A histidine on one helix of a DUF721 domain-containing protein from Archangium sits amid a site made of helical surface and neighbouring strands. This protein is the target, and the binder is a nanobody. All structures and outcomes here are computer predictions, not measurements.

Target: MMLPTMARRDPQTLEQLLPRVLARLAEQSGKAQSLVPVWNATVGPHISKHTRPYTLEAGELVITVASAEWAHTLSRQEPSLREQLNARLGTGAVSALVFRLE

Starting nanobody: QVQLVESGGGLVQAGGSLTLSCVASGRTSSIYDTGWFRQAPGKEREFVAAIDRSGGSTNYADSVKGRFTISRDDAKNTVYLQMNSLKPEETAVYYCAALVRVGRTGGIYFRGYWGQGTQVTVSS

Numbering runs sequentially along each chain, not by an antibody scheme. Each trial alters the template, the best design so far. Substituted residues belong to the nanobody, and the partners they touch belong to the target.

## Trial 1

D33 lies against H72 and pairs with R76, while R104 pairs with E60. I108 meets L101, and F110 contacts A68, A71, F99 and L101. What do D33Y, R104N, I108Q and F110W do together?

Result: The variant ranks far worse, with no reliable pose. Losing two salt bridges and altering two hydrophobic side chains could each contribute.

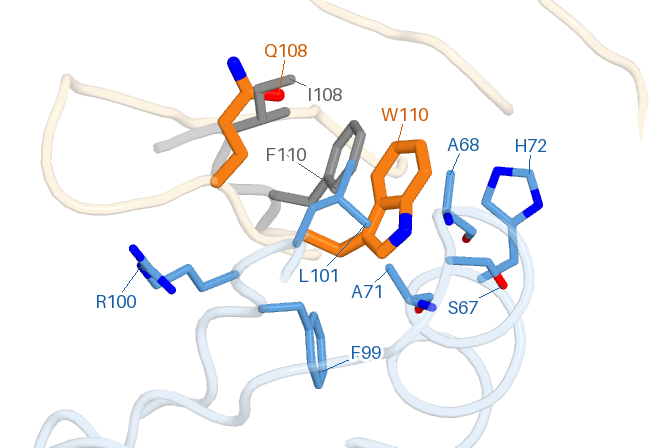
F110W and I108Q overlaid on the template's pose near A68, F99 and L101, with old side chains gray, new ones orange and target residues blue. Only one of the repeated predictions is pictured each time, with dashes for its possible hydrogen bonds; the text goes by what most predictions agree on, which may be fewer bonds.

## Trial 2

Y32 in CDR1 rests on A68 and H72, and R111 in CDR3 grazes A96, L97 and V98. How do Y32D and R111E fare?

Result: Far worse, and the placement is uncertain. Two new acids may be unwelcome near the target's E69 and E78.

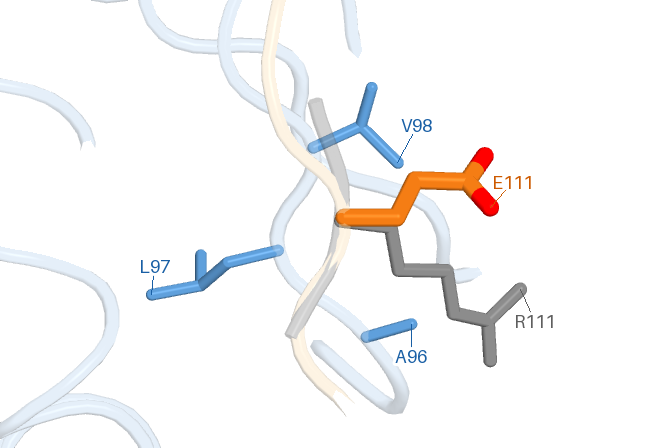
R111E overlaid on the template's pose, beside A96, L97 and V98.

## Trial 3

R53 in CDR2 has no lasting partner. F110 touches A68, A71 and L101 and hydrogen-bonds to F99, backbone to backbone. What follows from R53L and F110L?

Result: The pair ranks better and becomes the template. L110 keeps the F99 bond and L101 contact, while L53 stays unengaged. The binder's Y32 trades A68 for L101, and its F37 reaches H72. Leucine's smaller size may allow closer seating, though its effect is not isolated.

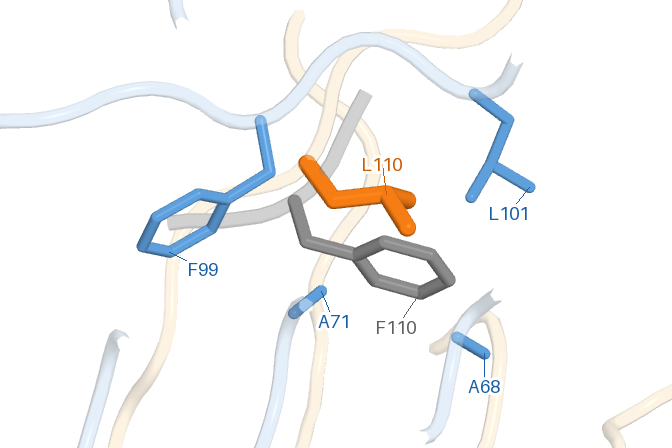
F110L with A68, A71, F99 and L101.

## Trial 4

A98 brushes H72, and L110 holds F99 and L101. Do A98S and L110R suit these spots?

Result: They rank far worse, leaving no dependable pose. Arginine plausibly puts charge into a hydrophobic patch.

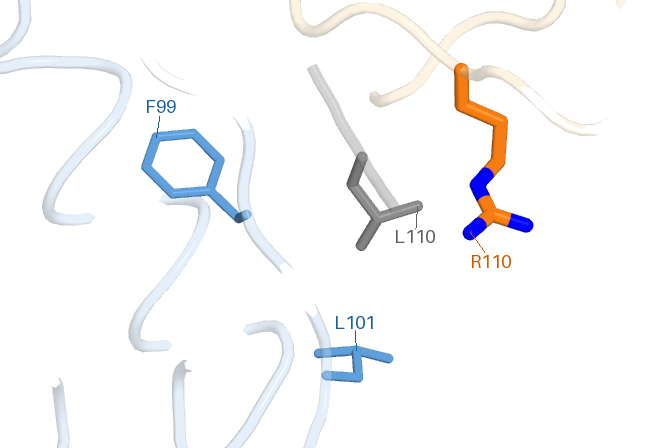
L110R overlaid on the template's pose, by F99 and L101.

## Trial 5

S29 in CDR1 makes no regular contact. What does S29D do?

Result: The ranking is about the same, and the template stays. D29 finds no partner either, which probably explains it.

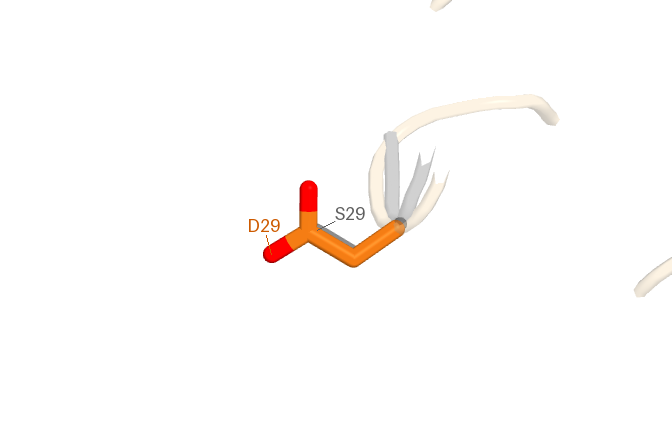
S29D, with no target residue close enough to show.

## Trial 6

D33 now hydrogen-bonds to H72, and L110 meets F99 and L101. R111 skims A96 through V98, and G112 skims S75 and F99. What about D33T, L110N, R111K and G112A?

Result: This set ranks far worse and cannot be placed confidently. Polar asparagine beside L101 is one suspect among four.

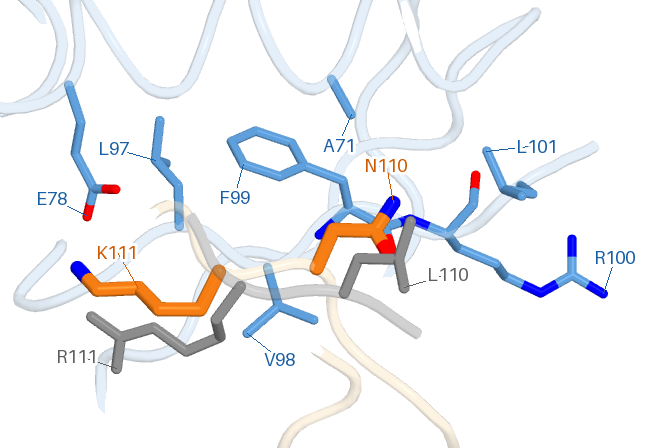
L110N and R111K overlaid on the template's pose, near E78, V98, F99 and L101.

## Trial 7

Y109 lies across V62, V98 and R100, also hydrogen-bonding to R100, and L110 adjoins L101. A97 lightly touches H72, as Y113 does S75. How do A97Q, Y109R, L110G and Y113A rank?

Result: Far worse, without a trustworthy pose. The set probably strips packing from the target's strands while bringing positive charge toward its R100.

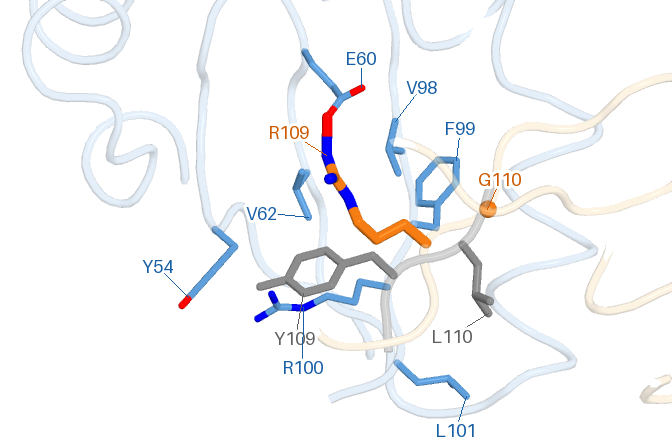
Y109R and L110G near V62, V98, R100 and L101.

## Trial 8

D33 bonds to H72 and R104 pairs with E60, whereas S29 and L53 lack steady partners. What comes of S29D, D33R, L53R and R104H?

Result: The design ranks better, and all four carry forward. R33 rests on A68 and forms a salt bridge with E69, and H104 hydrogen-bonds to E60. D29 and R53 remain unengaged. The new charge pair is a likely contributor, though this trial cannot separate the four.

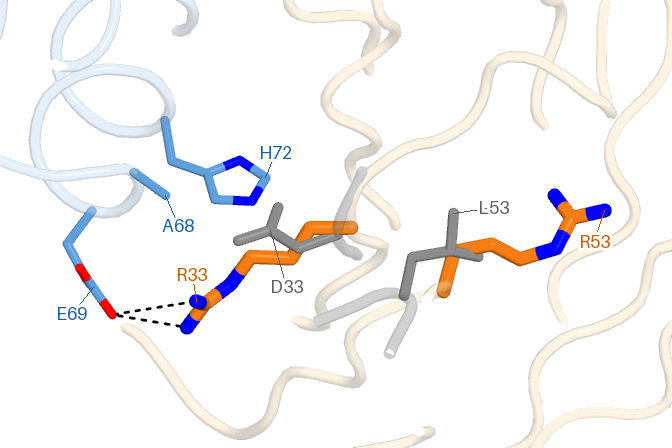
D33R and L53R, with A68, E69 and H72.

## Trial 9

The backbone of G106 hydrogen-bonds to R100, and G112 just reaches S75. What happens with G106E and G112Y?

Result: The variant ranks far worse, and its pose moves. Y112 gains S75 and E78, and framework residues gain R76 and P79. However, E106 loses R100, and the binder's Y32, R33 and F37 lose L101, E69 and H72 respectively. Tyrosine's bulk may lever the nanobody away from those partners.

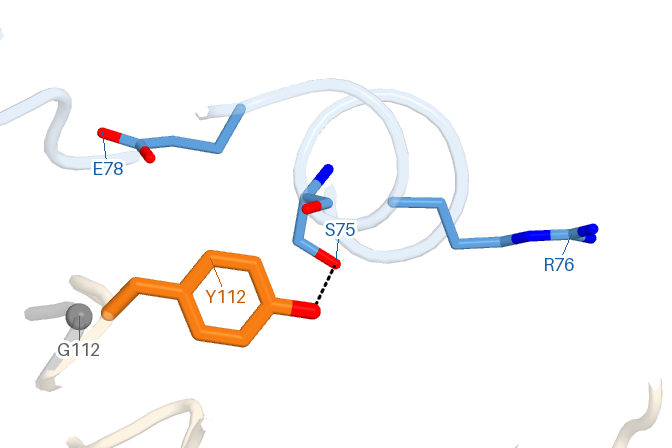
G112Y near S75, R76 and E78, with the old binder overlaid on the new pose.

## Trial 10

D52 in CDR2 has no consistent contact. Does D52K matter?

Result: It ranks better and joins the template. K52 has no steady partner either, but the binder's R33 gains a hydrogen bond to H72. Direct contacts do not explain the gain; removing an acid may free R33 or improve the local charge balance.

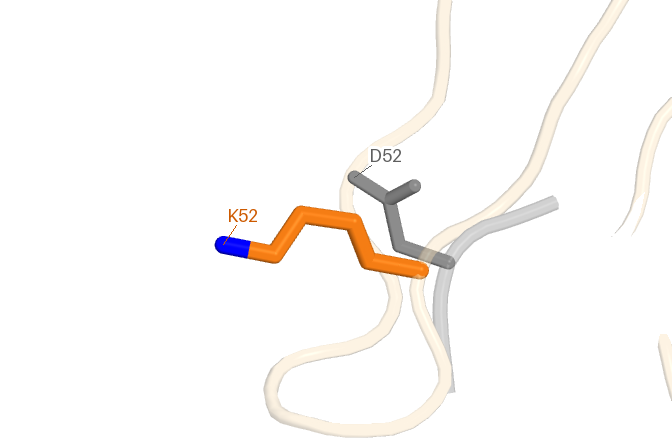
D52K, with no target residue within drawing range.

## Trial 11

H104 bonds to E60, and L110 engages F99 and L101. How does the template take H104I and L110V?

Result: The pair ranks far worse, in a shifted pose. I104 loses E60, and V110 keeps the F99 backbone bond but loses L101. The binder's R33 releases H72, and its R111 gives up the template's contacts with E78 and V98. Valine may be too short, and isoleucine's side chain cannot hydrogen-bond.

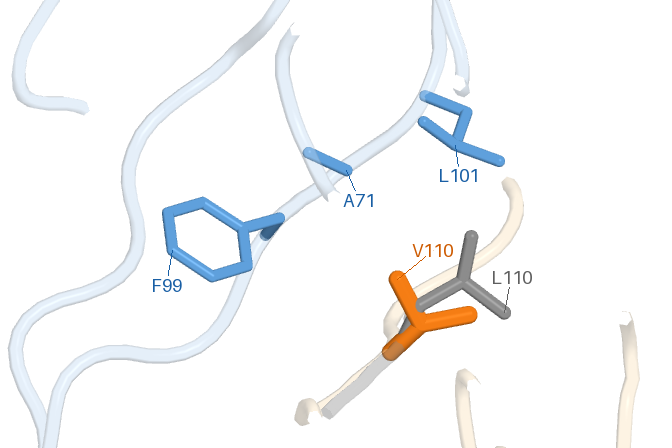
L110V with A71, F99 and L101.

## Trial 12

R111 pairs with E78 and leans on V98, while L110 meets F99 and L101. A98 and G112 graze H72 and S75 respectively. What is the effect of A98T, L110M, R111F and G112T?

Result: No convincing pose emerges, and the set ranks far worse. Phenylalanine cannot keep the salt bridge, and the threonines may crowd the helix.

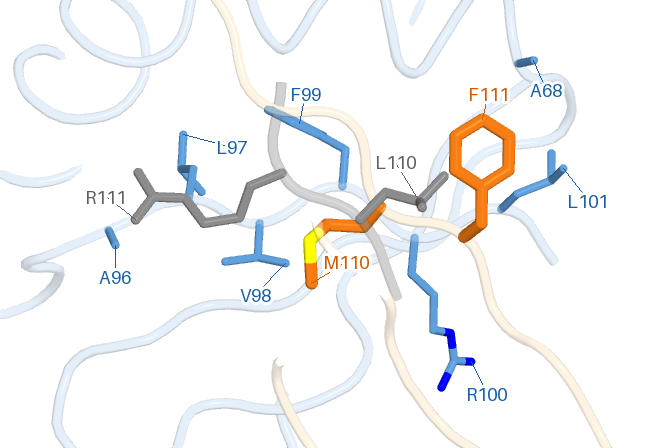
L110M and R111F near V98, F99 and L101.

## Trial 13

R33 contacts A68, E69 and H72, and L110 contacts F99 and L101. A98 and G112 sit at the helix's edge. Where do R33K, A98G, L110N and G112L land?

Result: They rank far worse, with the pose unresolved. Lysine preserves the charge, so lost hydrophobic packing at 110 or bulk at 112 may matter more.

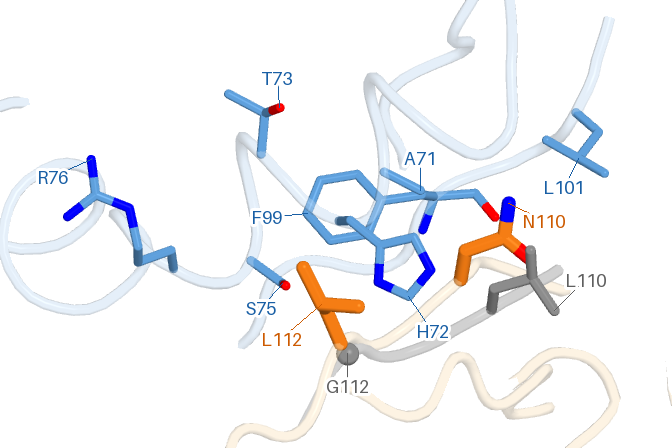
L110N and G112L overlaid on the template's pose, near H72, S75, F99 and L101.

## Trial 14

Y32 and L110 both touch L101. L99 covers A68, A71 and H72, and Y109 covers V62, V98 and R100. What do Y32I, L99Q, Y109K and L110F bring?

Result: A far worse ranking and no reliable placement. The starting design accommodates F110, so polar replacements at 99 and 109 are likelier causes.

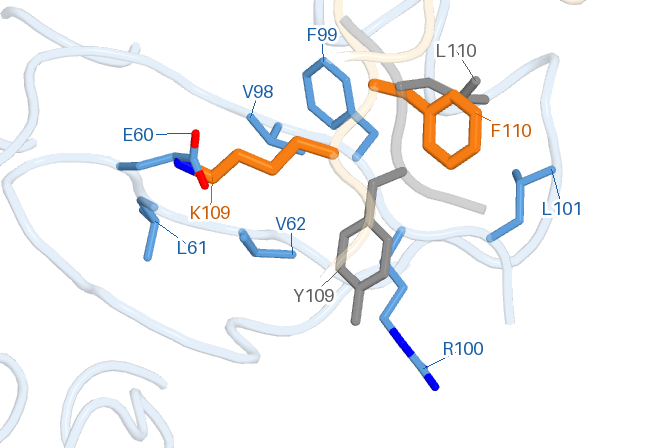
Y109K and L110F overlaid on the template's pose, near V62, V98, R100 and L101.

## Trial 15

R111 forms a salt bridge with E78 and rests on V98. What does R111E do alone?

Result: It ranks far worse, and the pose becomes uncertain. Attraction to E78 presumably turns into repulsion, which may also help explain trial 2.

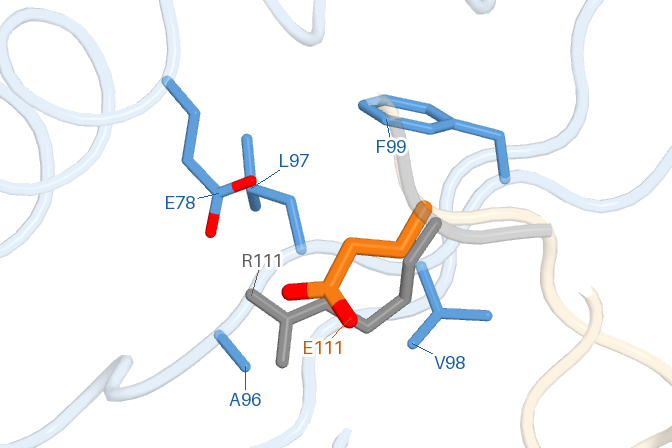
R111E overlaid on the template's pose, near E78 and V98.

## Trial 16

A98 brushes H72, L99 covers A68, A71 and H72, L110 meets F99 and L101, and R111 holds E78 and V98. How do A98P, L99M, L110I and R111A compare?

Result: The combination ranks far worse and has no dependable pose. Alanine cannot pair with E78, and proline may distort the base of CDR3.

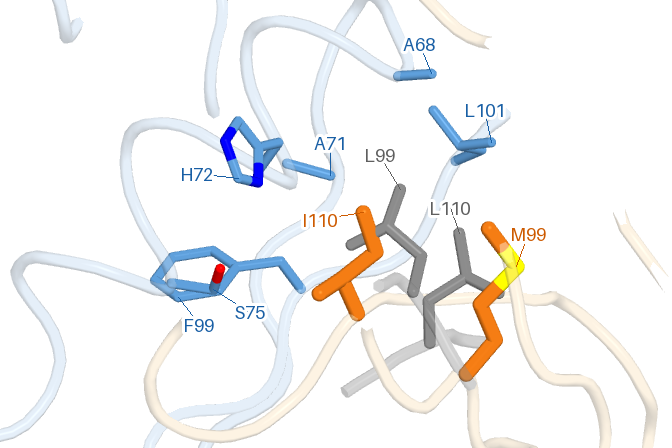
L110I and L99M near A71, H72, F99 and L101.

## Trial 17

H104 hydrogen-bonds to E60. What does H104R change?

Result: The ranking holds about level, so the template keeps histidine. R104 forms salt bridges with E57 and E60, but these may add little if exposed to water. Either residue appears to serve.

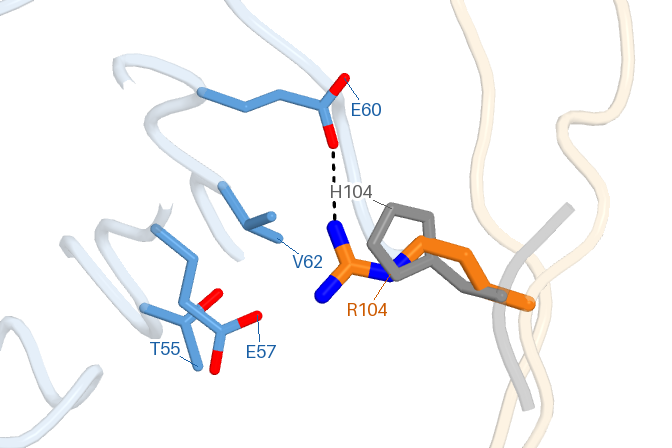
H104R with E57 and E60.

## Trial 18

R33 touches A68, pairs with E69 and bonds to H72. What happens with R33D?

Result: It ranks worse and is not kept. D33 retains only the H72 hydrogen bond. This suggests that arginine's reach and charge matter, and that it drove at least part of the gain in trial 8.

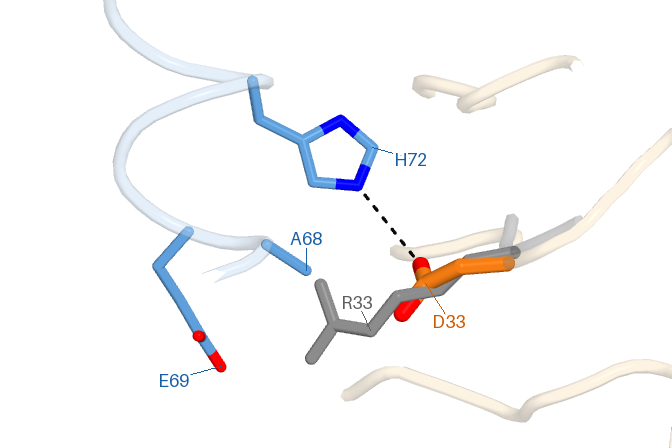
R33D with A68, E69 and H72.

## What the target wants

The best design is the template from trial 10, carrying S29D, D33R, D52K, R104H and F110L. It ranks far better than the start, with a confidently predicted interface.

Final nanobody: QVQLVESGGGLVQAGGSLTLSCVASGRTDSIYRTGWFRQAPGKEREFVAAIKRSGGSTNYADSVKGRFTISRDDAKNTVYLQMNSLKPEETAVYYCAALVRVGHTGGIYLRGYWGQGTQVTVSS

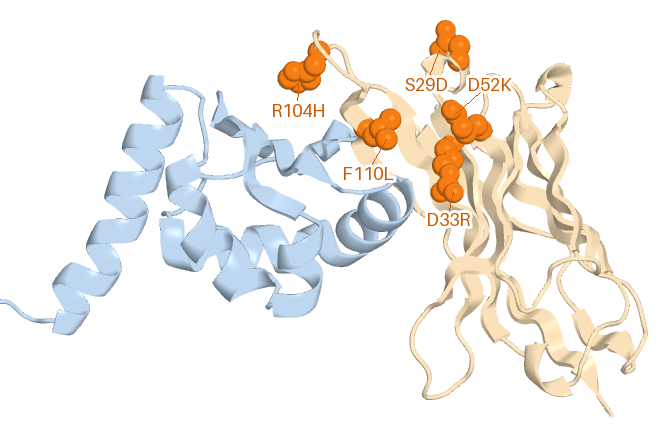
The final complex, with the target pale blue, the binder pale orange and side chains that differ from the start as orange spheres.

The predictions favor a CDR3 that runs along the target's strand, with binder I108 and L110 making backbone hydrogen bonds to target L101 and F99. Hydrophobic and aromatic side chains surround this pairing: binder Y109 covers V62, V98 and R100, binder Y32 meets L101, and binder L99, F37 and W114 gather around H72. Leucine is the favored residue at 110, although it was never varied alone.

Around that core, the predictions favor arginine at binder positions 33 and 111, facing the target's E69 and E78. Histidine or arginine at 104 suits E60, and lysine is preferred to aspartate at 52. They disfavor acids at 33 and 111. Less certainly, since those substitutions came in groups, they also disfavor polar replacements at 99, 109 and 110 and bulk in place of G112.